Q: What surface of the target does this binder cover? The target is a fibronectin type-III domain of human Tenascin-R: SPRDLMVTASSETSISLIWTKASGPIDHYRITFTPSSGIASEVTVPKDRTSYTLTDLEPGAEYIISVTAERGRQQSLESTVDAFTGFRPI

The starting design is a 77-residue minibinder: SRREANRRRVAEYERMHASLMRRLRRAQQEQAQRRQNGQADPEREAIDELRIFLLRRHIRELERDSAAHLAWMRANA

A: It covers strands and neighboring loops with two helices. Helix 1 lies against the target's aromatic F84 and F87 and acidic E62 and D82, while helix 2 follows the target from D4 past M6 to T8. All structures and binding effects here are computed predictions, with no experimental measurement behind them.

Q: What does R23F do to the binder?

A: It is expected to hurt badly. R23, on helix 1, forms salt bridges with target E62 and D82 and hydrogen-bonds to the D82 backbone. Phenylalanine can do neither, which may be why this variant has no reliable bound pose.

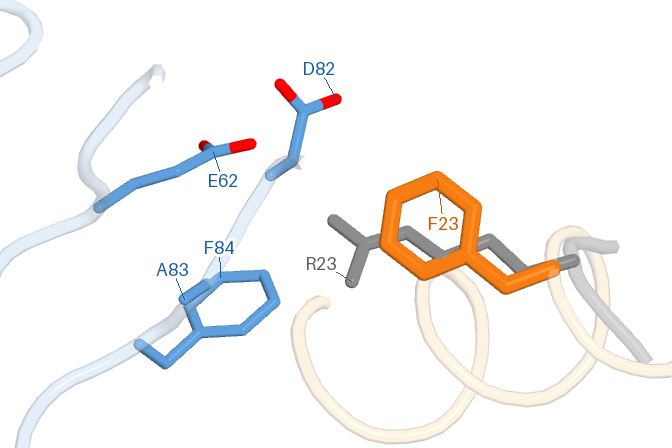
R23F laid onto the earlier pose near target E62 and D82, with the old side chain gray, the new one orange and target residues blue. Dashes in these pictures mark polar contacts in a single prediction; a bond that most other predictions lack is treated as absent in the text.

Q: What about R51M+R57H+H69N?

A: That variant comes out far behind in the prediction. On helix 2, R51 pairs with target D4, hydrogen-bonds to the L5 backbone and rests against M6. Binder R57 bonds to the target's T8 backbone, and H69 grazes target I90. Afterward the binder cannot be placed with confidence. Losing the arginines' polar contacts is a plausible cause, but no substitution is isolated.

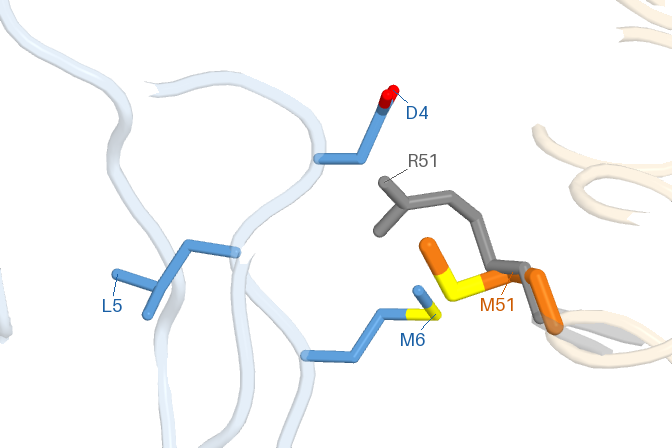
R51M overlaid on the earlier pose, beside target D4, L5 and M6.

Q: And L50Y?

A: It is expected to hurt a great deal. Binder L50 makes a hydrophobic contact with target M6, and with tyrosine no convincing complex emerges. The larger ring may fit poorly there.

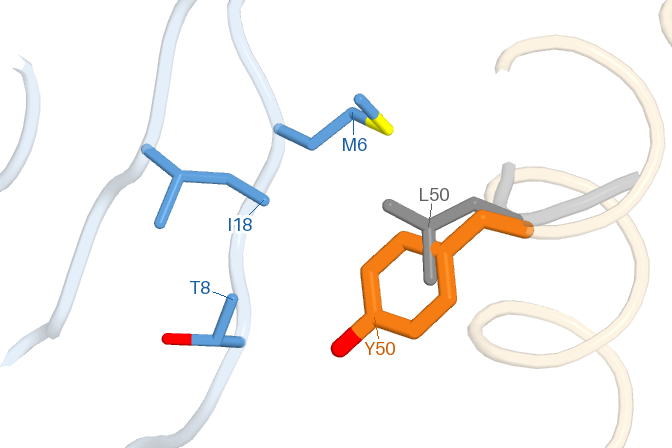
L50Y superimposed on the earlier pose, with target M6, T8 and I18.

Q: How does R23Q fare?

A: It comes out far ahead in the prediction and becomes the best design so far. Glutamine gives up both salt bridges but keeps the hydrogen bond to the target's D82 backbone, and binder W72 gains contact with target I90. Taken with R23F, this suggests that the backbone bond matters more here than a positive charge.

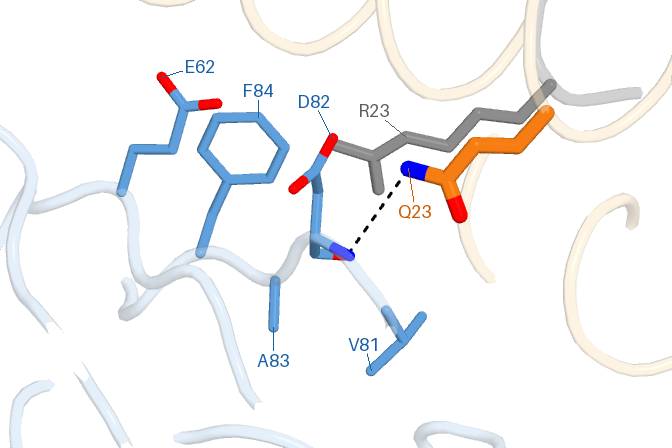
R23Q beside target E62, D82 and F84.

Q: With Q23 in place, what does L50W do?

A: The prediction puts it behind. Tryptophan still lies against target M6, as leucine does, but binder W72 loses target I90. The extra bulk may shift how the binder sits.

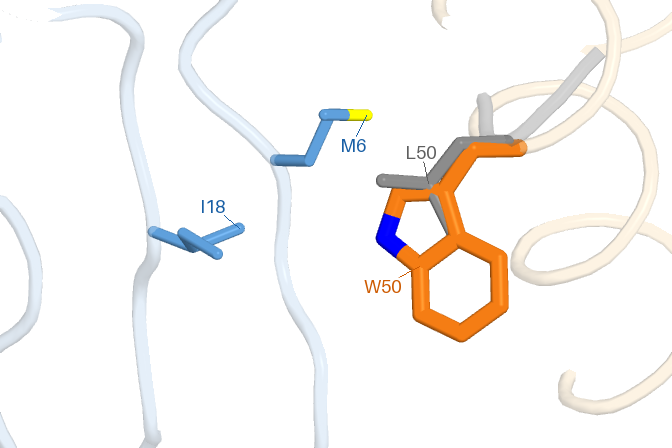
L50W with target M6 and I18.

Q: What happens with L50I+R51N?

A: The pair is expected to hurt severely. Both original residues touch target M6, and R51 also holds target D4 and the L5 backbone. The variant has no dependable pose. Isoleucine's different branching or asparagine's short reach could be responsible.

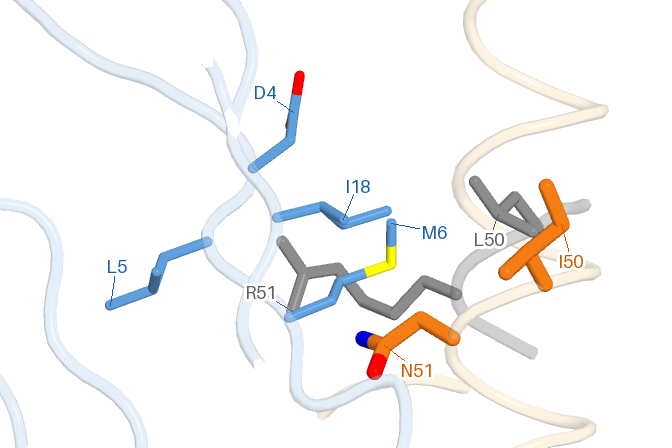
L50I+R51N near target D4, L5 and M6.

Q: And H58Q+W72F?

A: This pair is expected to help, and both are carried forward. On helix 2, H58 only brushes target S10, whereas Q58 settles against target V7. F72 lacks the steady contact W72 makes with target I90, while binder L20 picks up target F84. The new packing may outweigh the loss, though neither substitution can be credited alone.

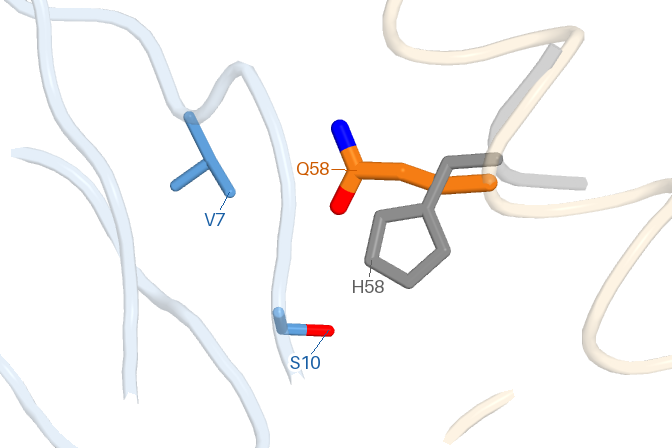
H58Q with target V7 and S10.

Q: What does R44Y do?

A: It comes out behind in the prediction. Binder R44 forms a salt bridge with target D4, despite lying near the target's positive R3. Tyrosine only skims both, so the lost charge pair probably costs more than relieving the repulsion gains.

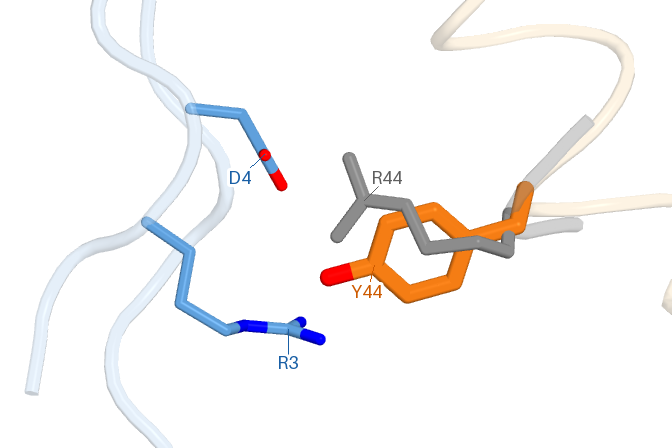
R44Y beside target R3 and D4.

Q: How about N6D+R9K+L54Y?

A: Together they are expected to hurt. Binder R9 lies against target F87 and I90 and hydrogen-bonds to the R88 backbone, but lysine, lacking arginine's broad guanidinium group, hardly reaches F87. Binder L54 touches target M6 and T8, while tyrosine keeps only T8. Binder position 6 loses a faint contact with target I90, which F72 now meets. Any of these losses could contribute.

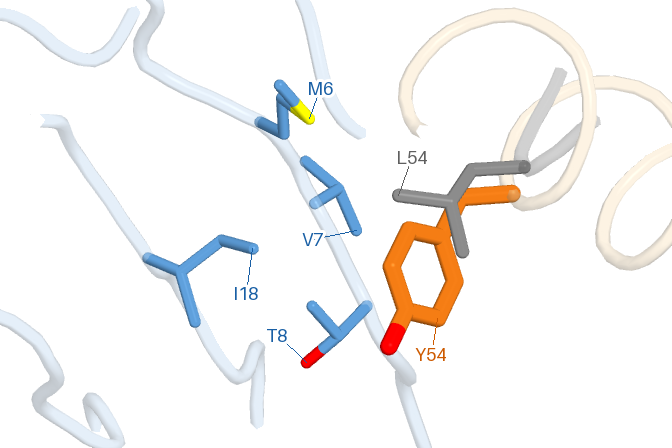
L54Y among target M6, V7, T8 and I18.

Q: What comes of R2Y+M16A+R51H?

A: The prediction is about level, so the best design so far stays. Binder position 2 loses a marginal touch on target I90, and A16 keeps target F84 but drops F87. H51 retains target M6 without arginine's bond to the L5 backbone. Binder F72 gains target I90, perhaps compensating. In this combination, at least, R51 is replaceable.

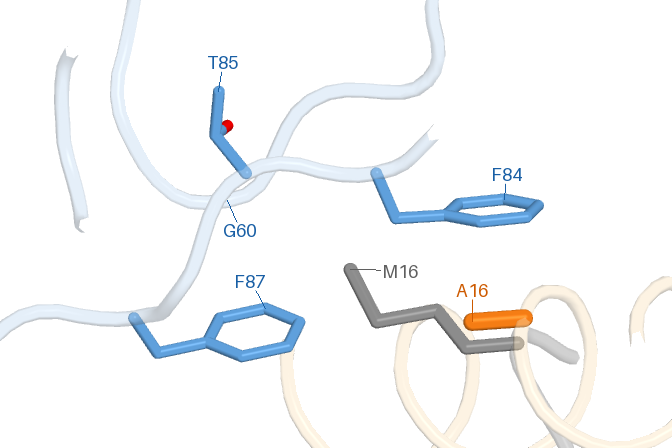
M16A near target F84 and F87.

Q: And N37Q+A71R+F72W?

A: It is expected to make little difference and is not kept. None of these binder positions holds a steady target contact before or after, which fits the outcome.

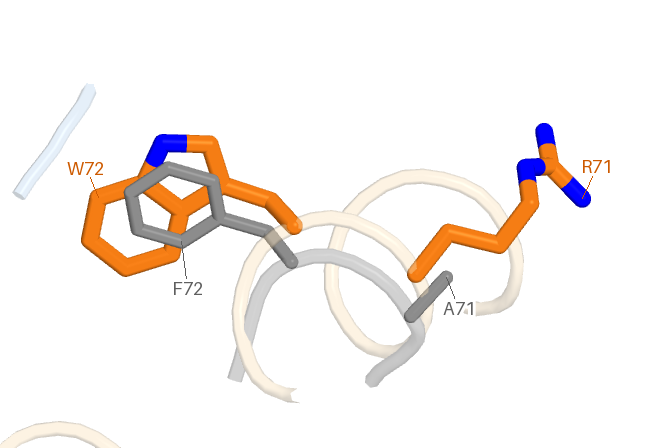
A71R+F72W, with no target residue near enough to draw.

Q: What about R9Y+R15Y+R44Y?

A: This variant falls far behind in the prediction. Y9 keeps target F87 but loses I90 and the R88 backbone bond. Binder R15 and R44 give up salt bridges to target E62 and D4, and their tyrosines instead pack and hydrogen-bond with target E62 and R3, respectively. Binder Y13 also loses target F87. The rings seem a poor trade for the arginines as a group.

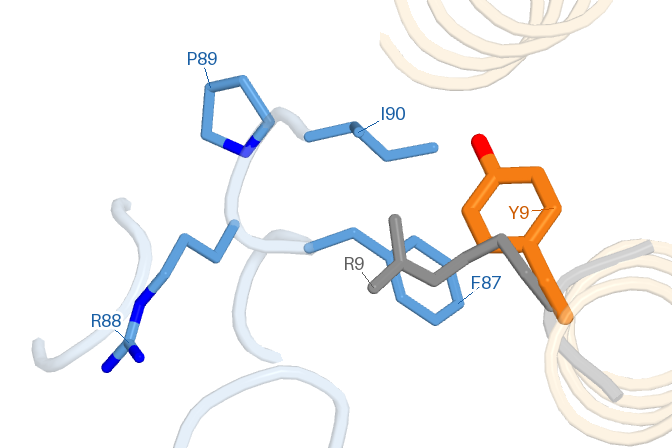
R9Y beside target F87, R88 and I90.

Q: How does L50Y+R51E do?

A: It is expected to hurt greatly. The original pair covers target M6, with R51 bonding to the target's L5 backbone, and the variant finds no trustworthy pose. L50Y is already damaging alone in the starting design, and glutamate may add repulsion from target D4.

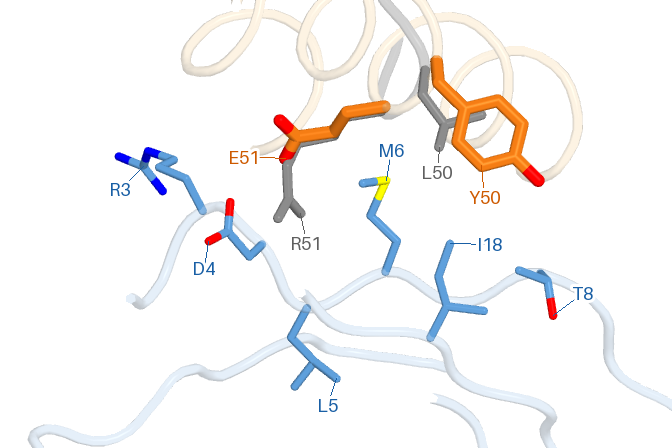
L50Y+R51E laid onto the earlier pose near target D4, L5 and M6.

Q: What does E12Q+R25E+Q39E do?

A: It comes out ahead in the prediction and is now the best design so far. Q12 rests on target F87 just as glutamate does, while binder positions 25, on helix 1, and 39, in the loop, have no steady contact either way. Binder F72 gains target I90, but the contacts at the substituted positions do not explain the improvement.

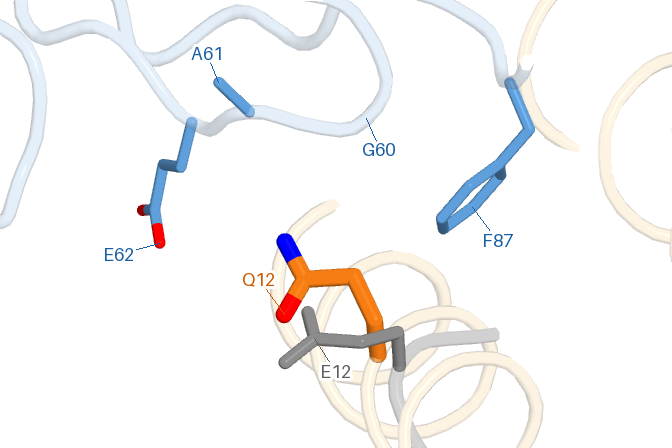
E12Q with target E62 and F87.

Q: And Q23H+F72R?

A: The prediction places it far behind. Histidine touches and hydrogen-bonds to target D82, but glutamine's bond to that residue's backbone is gone. R72 loses phenylalanine's contact with target I90. Binder H69 also leaves I90, and R9 loses its bond to the target's R88 backbone. Either substitution might unsettle the interface.

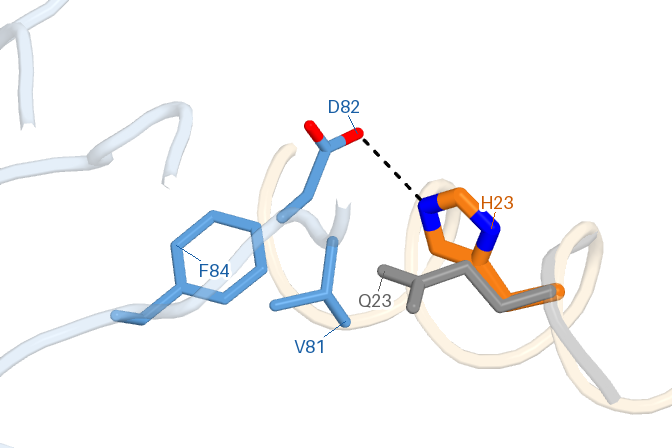
Q23H beside target V81, D82 and F84.

Q: What about Q12S+H69F?

A: The pair is expected to help, and both are kept. S12 preserves the contact with target F87, and F69 the one with target I90. Binder R15 gains a salt bridge to target E62, which M16 now touches too. Phenylalanine may suit the nonpolar isoleucine better, and serine may let helix 1 settle, but their effects are not separated.

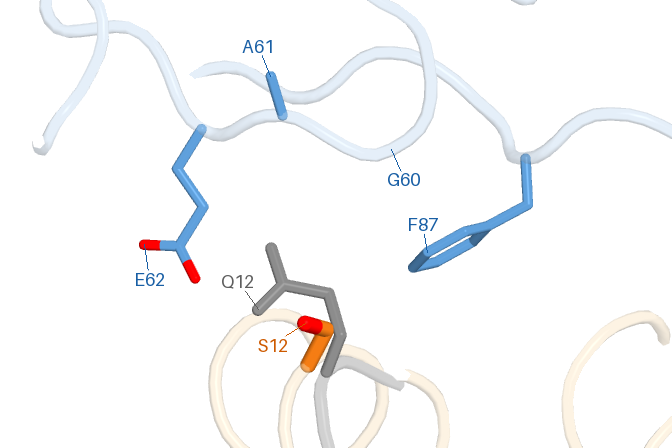
Q12S near target G60, E62 and F87.

Q: Which design is best overall?

A: The one carrying E12S+R23Q+R25E+Q39E+H58Q+H69F+W72F, which comes out far ahead of the start in the prediction, with a confidently modelled interface: SRREANRRRVASYERMHASLMRQLERAQQEQAQRRQNGEADPEREAIDELRIFLLRRQIRELERDSAAFLAFMRANA

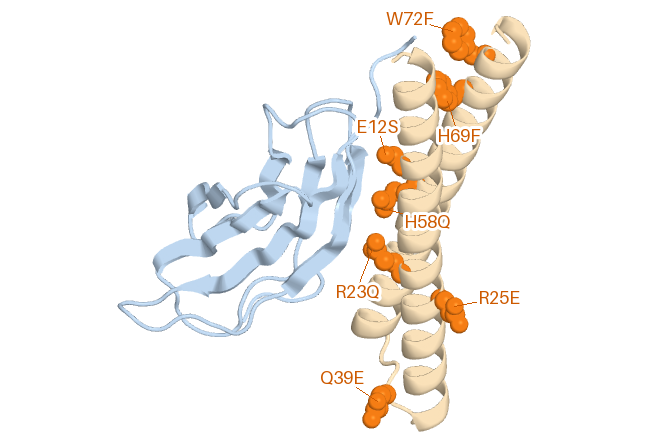
The final complex, with the target pale blue, the binder pale orange and side chains that differ from the start as orange spheres.

Q: So what does this target want from a binder?

A: The predictions favor nonpolar packing flanked by hydrogen bonds to the target's backbone. On helix 1, that means glutamine at 23 for the target's D82 backbone, the only gain traced to a single substitution, and arginine at 9 for its R88 backbone. Binder S12, Y13, M16 and L20 cover the target's F84 and F87 patch, and R15 pairs with target E62.

On helix 2, they favor leucines at 50 and 54 against target M6, and arginines at 44, 51 and 57 along target D4, L5 and T8. Binder Q58 meets target V7, and phenylalanines at 69 and 72 meet target I90. Most of these preferences rest on combined substitutions.

The predictions most directly disfavor large rings at binder position 50, phenylalanine at 23 and tyrosine at 44. Salt bridges deserve judging site by site: the one from binder R44 appears worth keeping, while position 23 does far better with a neutral amide.